The target is a MarR family transcriptional regulator from Desulfobacteraceae, or possibly one domain of it. The site spans a helix end and loop near the start of the chain, neighbouring strands, and a later helix. The binder is an antibody Fv, with its heavy chain (HC) and light chain (LC) each numbered sequentially. All structures and binding outcomes here are predictions made in silico, and none is measured.

Target: MTRPPKFSTQNPISSPQHQLHIQFQLLQLLAENPCMSQRDLSRKMGVALGRVNYCLTGLKEKGFIKLENFKGSTHHIRYAYILTPSGFEEKLRLTVRFLKRRLKEYEEIKTQIRSLTREVAQTDPTLLKNL

Starting design and initial running best: VH: QVQLQQSGAELMNPGASVKISCKSTGYTSPRPAIEWVKQRPGHGLEWMGEIMLRYGPTNHNEKFKGKAIFTADASSNTAYMELSSLTSEDSAVYYCARRVYSLLFFEFYWGQGTLVTVSA VL: DVLMTQTPLSLPVSLGDQASISCRSSQTLLSAGGSNFLEWYLQKPGQSPKLLIYKASNRASGVPDRVSGSGSGTDFTLKISRVEAEDLGVYYCFQNLQWPFTFGGGTKLEIK

Backbone model:
């Protein structure tokens, strides 16, 4: 099997902002279901398994999650990625941060819609009636 | 509103086991955890551990590992704590409690308590 | 384990007095995110504990303004500016930063 071509634009998703978003998604999913496997997380997030593993390791090193083994109701050994109290605090902080970002994007979209609407209205206002 | 209803008082012989239930009712967030707290008569509060109702992971105070086993039935929204090899040191009121997610982790609801008495 | 030390163990007061309860932890309760994971509870006779203060200084719903929390790191204080009969009972501090979570030994607020 040949290696992928070396291109400088191969993957912009390694930006610090993208990394923070992956950490937030992991914290959200694990807060809801701590028993998700890394494969489950990868599938749900659409993120490569190696990236999930890397980000989980980082969250564990920062003290935001803890890996625990336990017996479930079926007596089989299961594992869980449990958010620590600091992990819940970080999840809340990121929730607020991304909510603020989404609210700003919403206002920008509203402004763009108004600008587009004015442009159409100046050209042919009858084109607005089917919106 | 969240309410926690615990099972009734238990009078037990030494060496026996007892299972206490804690049923949560009312609107709940997707990730409810039930915490367990011990209070001996005339003594303070002692955190024993917690379990997540839906998926069953637990965190134990090491002091109670082997003494207390936490289980849950997500379909009935009920958590259980089983105490084994009972001694007089296990005579206490046991509370269950639950944090409810709002915008912040700042509401904490308590059950009414279950008195366990271990005869001498 | 994080040891929580409350003082005093008993606090006799007259109604209308100011009351002050100290809680010290053996480790910092200030998280990396800048919050103090310290709570205060009141337990009245025959009742379950009730949350008064979370994150060291925030009043829970229904808690009157005369009850306040302060402090950071390892030293925390609960103050009641004008004690009323409904304030009587046992006060506990509680840390929920590190497992196992731990309570202070309690402070009984009672009438002289």
């Amino acid at each position: 099997m040949t290696r992928p071509p070396k291109f400088s634009t191969q993957n912009p998703i390694s930006s610090p902002q993208h990394q923070l978003h992956i950490q937030f998604q992991l914290l959200q999913l694990l807060a809801e279901n701590p028993c998700m496997s890394q494969r489950d997380l990868s599938r749900k997030m659409g993120v490569a398994l190696g990236r999930v593993n890397y980000c989980l390791t980082g969250l564990k090193e920062k003290g935001f999650i803890k890996l625990e083994n336990f017996k479930g109701s079926t007596h089989h050994i299961r594992y869980a990625y449990i958010l620590t109290p600091s992990g819940f605090e970080e999840k809340l902080r990121l929730t607020v941060r991304f909510l603020k970002r989404r609210l700003k994007e919403y206002e920008e979209i509203k402004t763009q819609i108004r600008s587009l609407t004015r442009e159409v209205a100046q050209t042919d206002p009858t084109l607005l009636k089917n919106l | 509103q969240v309410q926690l209803q615990q099972s009734g008082a238990e009078l037990m012989n030494p060496g026996a086991s007892v299972k206490i239930s804690c049923k949560s009712t009312g609107y709940t967030s997707p990730r409810p955890a039930i915490e367990w707290v011990k209070q001996r008569p005339g003594h303070g509060l002692e955190w024993m551990g917690e379990i997540m109702l839906r998926y069953g992971p637990t965190n134990h105070n090491e002091k109670f590992k082997g003494k207390a086993i936490f289980t849950a039935d997500a379909s009935s929204n009920t958590a259980y704590m089983e105490l084994s090899s009972l001694t007089s040191e296990d005579s206490a009121v046991y509370y269950c409690a639950r944090r409810v997610y709002s915008l912040l982790f700042f509401e904490f609801y308590w059950g009414q308590g279950t008195l366990v008495t271990v005869s001498a | 384990d994080v040891l929580m030390t409350q003082t005093p163990l008993s606090l006799p007061v007259s109604l209308g007095d100011q009351a002050s309860i100290s809680c010290r932890s053996s480790q910092t309760l200030l998280s990396a995110g800048g919050s103090n994971f310290l709570e205060w509870y009141l337990q009245k006779p025959g009742q379950s504990p009730k949350l008064l203060i979370y994150k060291a200084s925030n009043r829970a719903s229904g808690v009157p303004d005369r009850v306040s929390g302060s402090g950071s790191g390892t030293d925390f204080t609960l103050k009641i500016s004008r004690v009323e009969a409904e304030d009587l009972g046992v006060y506990y501090c509680f840390q929920n930063l590190q497992w196992p979570f731990t309570f202070g030994g309690g402070t009984k607020l009672e009438i002289k």

Problem: Would swapping the running best for a mutant with tyrosine in place of LC Trp99 improve our hit against the target?

Solution: Yes, an improvement is predicted, and this mutant becomes the running best. In CDR-L3, tryptophan packs against target Lys66, Ile82, Thr84 and Pro85, whereas tyrosine keeps only Lys66 and Thr84. Meanwhile HC Arg31 and HC Tyr55 gain hydrogen bonds to the target backbone at Leu83 and Glu32 respectively, and HC Asn59 gains one to target Lys66. The smaller ring may let the heavy chain settle closer.

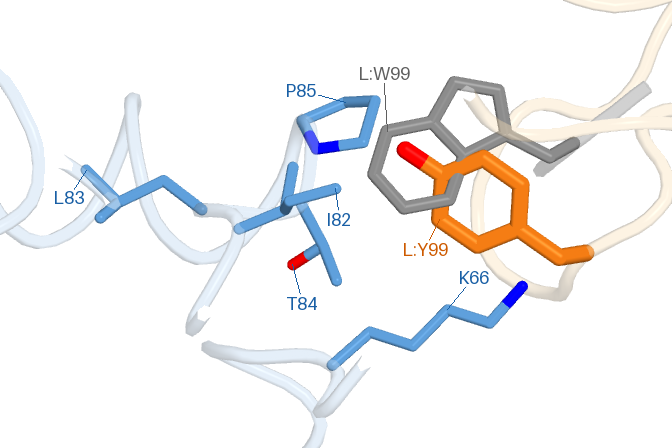
Tyrosine in place of LC Trp99, with the old side chain gray, the new one orange, and target residues including Lys66, Ile82, Thr84 and Pro85 blue. Throughout, dashed lines are the polar contacts of just the one model drawn; the text follows the consensus of the predictions, so the two can differ.

Problem: How would you characterise the impact of leucine in place of LC Tyr99 on the bound state?

Solution: The bound state is predicted to be greatly destabilised, so tyrosine stays. The ring rests on target Lys66 and Thr84, while the mutant has no reliable pose. Since tryptophan also fits here, a flat aromatic face probably matters more than hydrophobicity alone.

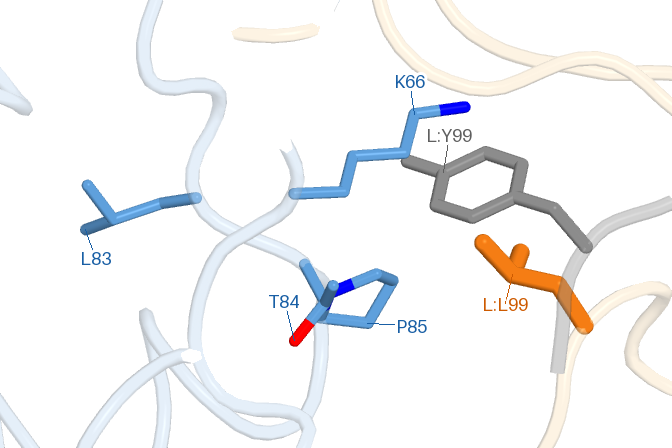
Leucine in place of LC Tyr99, near target Lys66 and Thr84.

Problem: Is the interaction likely to be reinforced by tyrosine in place of LC Phe37 together with leucine in place of LC Phe101?

Solution: No, it is likely to be badly undermined, and neither mutation is kept. Phe37 in CDR-L1 covers target Pro85, Ser86 and Glu89, and Phe101 in CDR-L3 also meets Pro85. The mutant cannot be placed with confidence. Aromatic rings stack well on proline, so an added hydroxyl or a lost ring could be responsible.

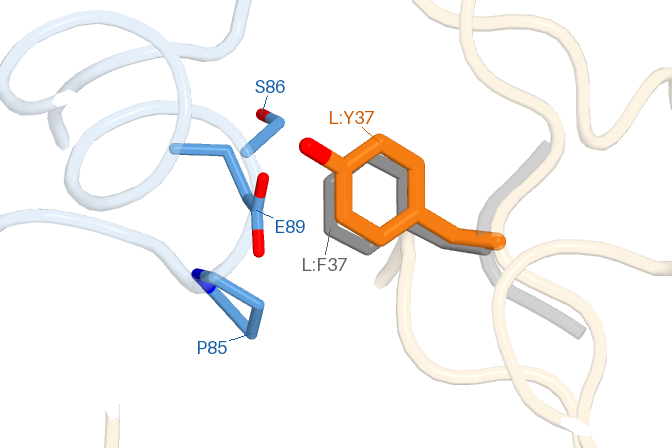
Tyrosine in place of LC Phe37, near target Pro85, Ser86 and Glu89.

Problem: Would a mutant with arginine in place of HC Tyr101 improve our hit?

Solution: No, a large setback is predicted, and the running best stands. This CDR-H3 tyrosine packs against target Phe88, and with arginine no dependable pose emerges. A flexible, charged side chain is presumably a poor substitute for a ring on this nonpolar surface.

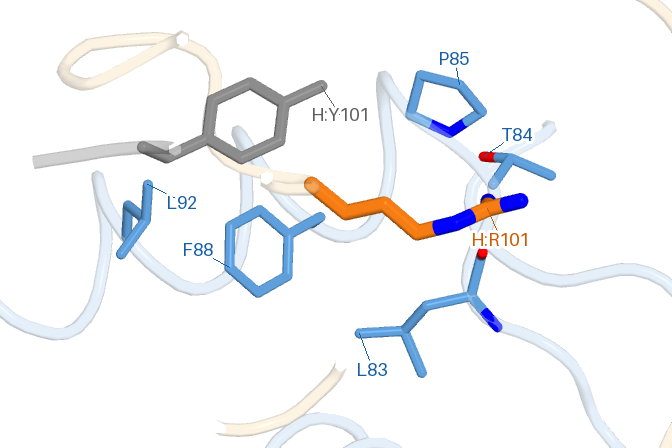
Arginine in place of HC Tyr101, laid onto the earlier design's pose, near target Pro85, Phe88 and Leu92.

Problem: What impact does leucine in place of LC Gly33 have on the bound state?

Solution: The modelled bound state is strongly destabilised, so glycine remains. Its backbone, in CDR-L1, hydrogen-bonds to target Arg93, while the mutant's position is uncertain. Leucine may crowd the target or disfavour a loop shape that glycine adopts easily.

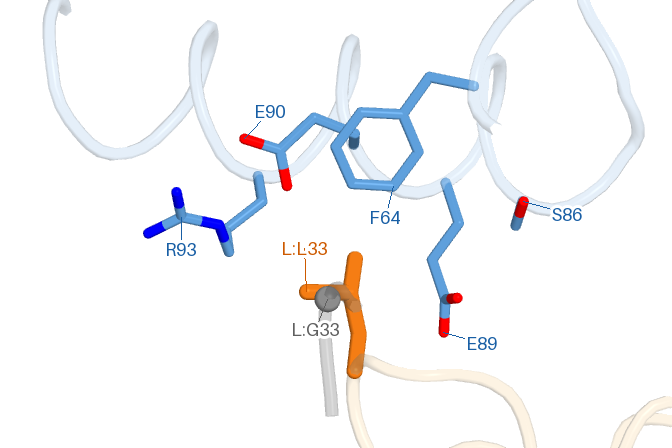
Leucine in place of LC Gly33, near target Glu89, Glu90 and Arg93.

Problem: Is the interaction likely to be reinforced by glycine in place of LC Leu97?

Solution: No, it is likely to be severely undermined, and leucine is retained. This CDR-L3 residue only grazes target Ser86, yet the mutant has no trustworthy pose. The contacts do not explain so large a loss; perhaps glycine loosens the loop.

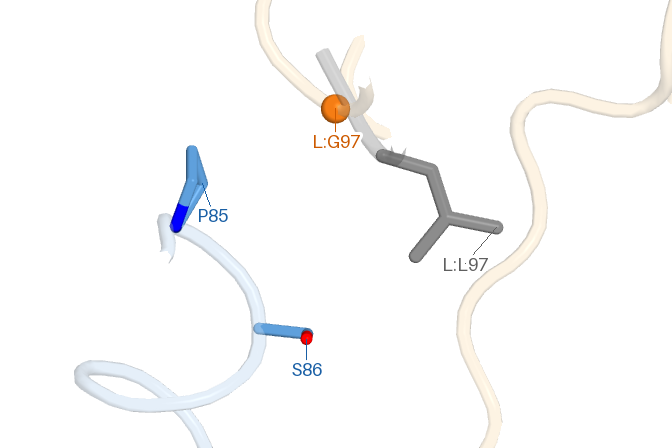
Glycine in place of LC Leu97, near target Pro85 and Ser86.

Problem: Would switching to a mutant with isoleucine in place of LC Asn96 improve our hit?

Solution: Yes, the prediction is an improvement, and this becomes the running best. Both side chains pack against target Pro85 from CDR-L3, and the gain comes although LC Lys55 loses its packing on target Glu89. Proline's hydrocarbon ring plausibly suits a nonpolar neighbour better than an amide.

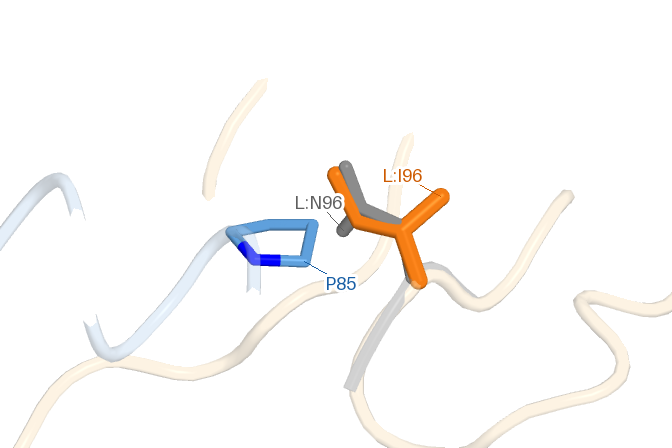
Isoleucine in place of LC Asn96, beside target Pro85.

Problem: How would you characterise the impact of isoleucine in place of LC Ser35?

Solution: The bound state is predicted to be destabilised, so serine stays. From CDR-L1, serine hydrogen-bonds to target Glu89, while isoleucine merely packs against it. Covering a carboxylate while removing its polar partner is the likely cost.

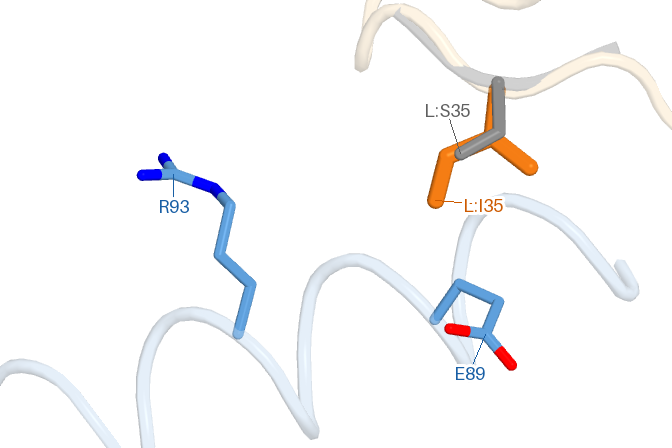
Isoleucine in place of LC Ser35, near target Glu89 and Arg93.

Problem: Is the interaction likely to be reinforced by isoleucine in place of HC Pro57 together with serine in place of HC Asn59?

Solution: Yes, it is likely reinforced, and both CDR-H2 mutations enter the running best. Proline touches target Cys35, Phe70 and Ala80; isoleucine gives up Cys35 but adds Pro34 and Ile82. Serine keeps asparagine's hydrogen bond to target Lys66 and turns its packing on Glu68 into a hydrogen bond. HC Glu50 also gains a salt bridge to Lys66. Fuller nonpolar packing and better polar pairing could each help, and neither mutation can be credited alone.

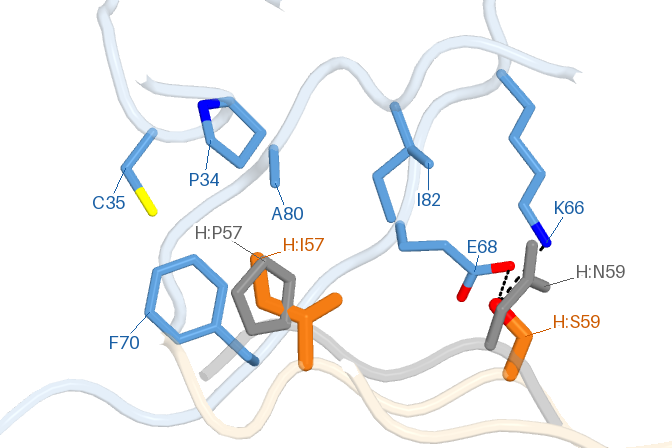
Isoleucine in place of HC Pro57 and serine in place of HC Asn59, near target Pro34, Lys66, Glu68, Phe70, Ala80 and Ile82.

Problem: Would a mutant with phenylalanine in place of HC Tyr101 improve our hit?

Solution: No, it is predicted to be a lateral change, and tyrosine stays. Phenylalanine preserves the packing on target Phe88 and also reaches Pro85. Taken with the arginine mutant, this suggests that the ring matters and the hydroxyl is dispensable.

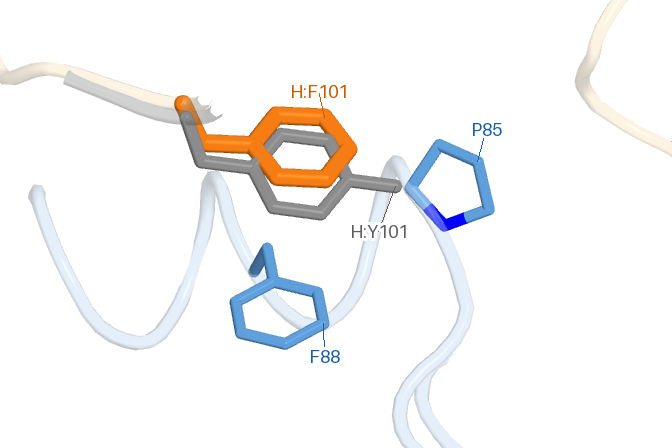
Phenylalanine in place of HC Tyr101, beside target Pro85 and Phe88.

Problem: How is the bound state affected by aspartate in place of LC Ala32 together with serine in place of LC Tyr99?

Solution: It is predicted to be greatly destabilised, and both mutations are dropped. Alanine in CDR-L1 packs against target Lys62 and Phe64, but aspartate keeps only Lys62. Serine loses target Thr84 and scarcely reaches Lys66. A new backbone hydrogen bond and salt bridge from HC Arg31 to target Glu32 do not compensate. Losing the ring fits the earlier leucine result, though aspartate may share the blame.

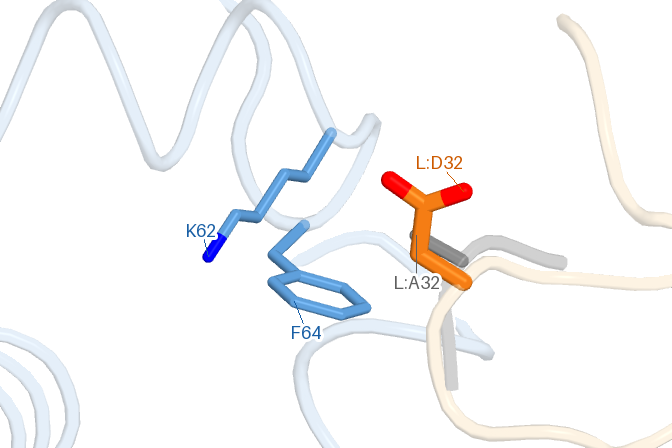
Aspartate in place of LC Ala32, near target Lys62 and Phe64.

Problem: Is the interaction likely to be reinforced by isoleucine in place of HC Tyr55 together with lysine in place of HC Thr58?

Solution: No, it is likely left about as is, and the running best stands. In CDR-H2, tyrosine hydrogen-bonds to the backbone of target Glu32 and packs along Asn33, Pro34 and Cys35; isoleucine keeps only Pro34. Lysine, like threonine, just brushes target Glu68. HC Ile57 loses target Pro34, but HC Arg31 picks up a hydrogen bond to the Glu32 backbone, which may offset the losses.

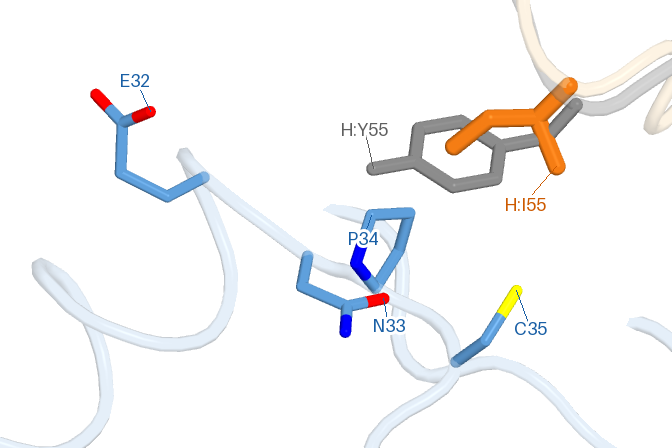
Isoleucine in place of HC Tyr55, near target Glu32, Asn33, Pro34 and Cys35.

Problem: Would a mutant with leucine in place of LC Ala32 improve our hit?

Solution: No, a setback is predicted, so alanine remains. Like aspartate, leucine keeps target Lys62 and loses Phe64. Since a charged and a nonpolar replacement lose the same contact, this spot probably suits a small side chain.

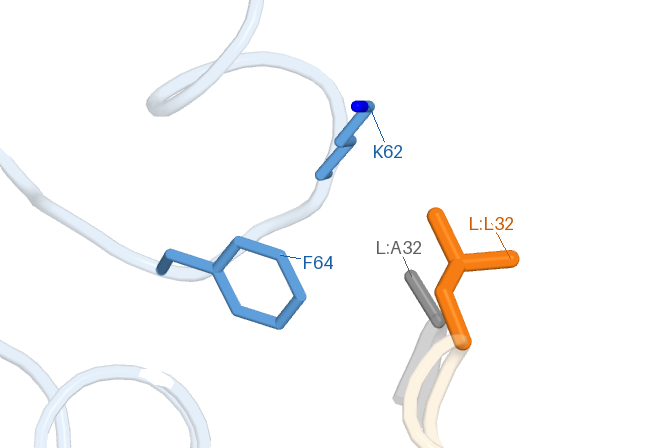
Leucine in place of LC Ala32, near target Lys62 and Phe64.

Problem: How would you characterise the impact of glutamine in place of HC Arg31?

Solution: The modelled bound state is essentially unaltered, and arginine is kept. From CDR-H1, it hydrogen-bonds to the backbone of target Leu30 and Ala31 and packs on Ala31, Glu32, Pro34 and Phe88. Glutamine makes only glancing contact with Ala31 and Pro34. The contacts do not explain why this costs so little.

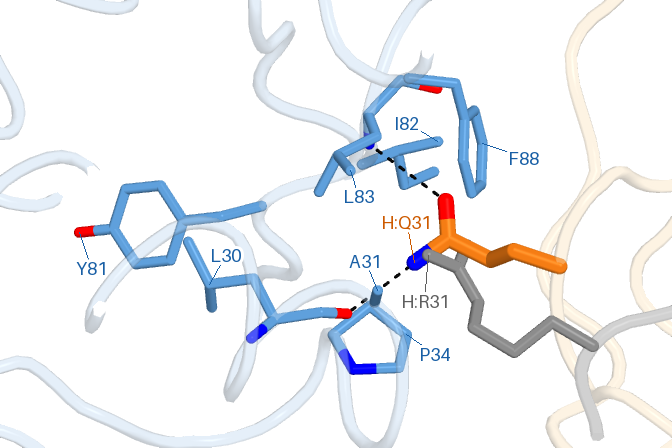
Glutamine in place of HC Arg31, near target Leu30, Ala31, Pro34 and Phe88.

Problem: Is the interaction likely to be reinforced by serine in place of HC Ile57 together with tyrosine in place of LC Phe101?

Solution: No, it is likely to be heavily undermined, and neither mutation is kept. Isoleucine lies against target Pro34, Phe70, Ala80 and Ile82, and phenylalanine against Pro85; the mutant has no convincing pose. Either mutation could be at fault, since each brings a hydroxyl to a nonpolar contact.

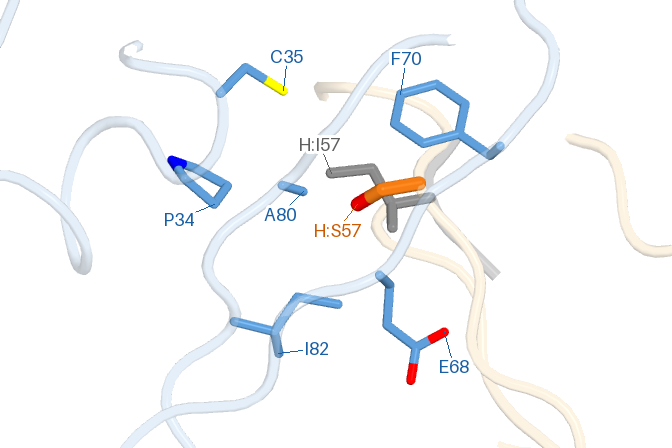
Serine in place of HC Ile57, near target Pro34, Phe70, Ala80 and Ile82.

The best design overall carries LC Tyr99, LC Ile96, HC Ile57 and HC Ser59. It is predicted to bind far better than the starting design, with a confidently modelled interface.

Final design: VH: QVQLQQSGAELMNPGASVKISCKSTGYTSPRPAIEWVKQRPGHGLEWMGEIMLRYGITSHNEKFKGKAIFTADASSNTAYMELSSLTSEDSAVYYCARRVYSLLFFEFYWGQGTLVTVSA VL: DVLMTQTPLSLPVSLGDQASISCRSSQTLLSAGGSNFLEWYLQKPGQSPKLLIYKASNRASGVPDRVSGSGSGTDFTLKISRVEAEDLGVYYCFQILQYPFTFGGGTKLEIK

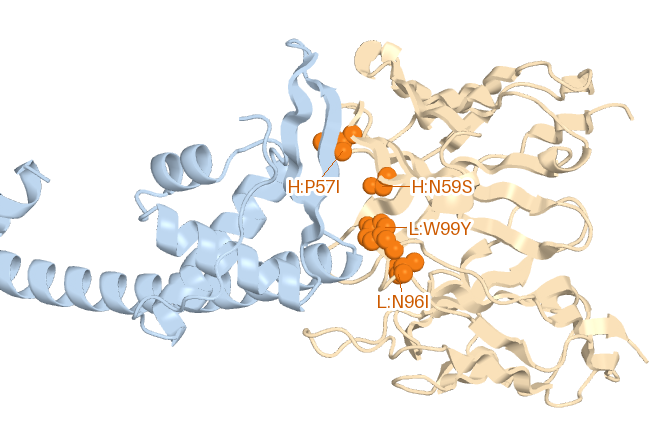
The whole final complex, with the target pale blue, the binder pale orange, and side chains that differ from the start as orange spheres.

What does this target want from a binder? The predictions favour nonpolar cover for target Pro85, supplied by LC Ile96, Phe37 and Phe101, although the two phenylalanines are only changed alongside other mutations. They favour an aromatic ring at HC 101 against target Phe88, and tyrosine at LC 99 against target Lys66 and Thr84. In CDR-H2 they favour, as a pair, isoleucine at HC 57 on the patch around target Phe70 and Ile82, and serine at HC 59 bonding to target Lys66 and Glu68. Target Glu89 appears to want a hydrogen-bond donor such as LC Ser35.

The predictions argue against bulk at LC 32 and 33, glycine at LC 97, a nonpolar side chain at LC 35, and giving up the ring at LC 99 or HC 101. HC 31, and HC 55 and 58 changed together, look more tolerant, despite the extensive contacts of Arg31 and Tyr55.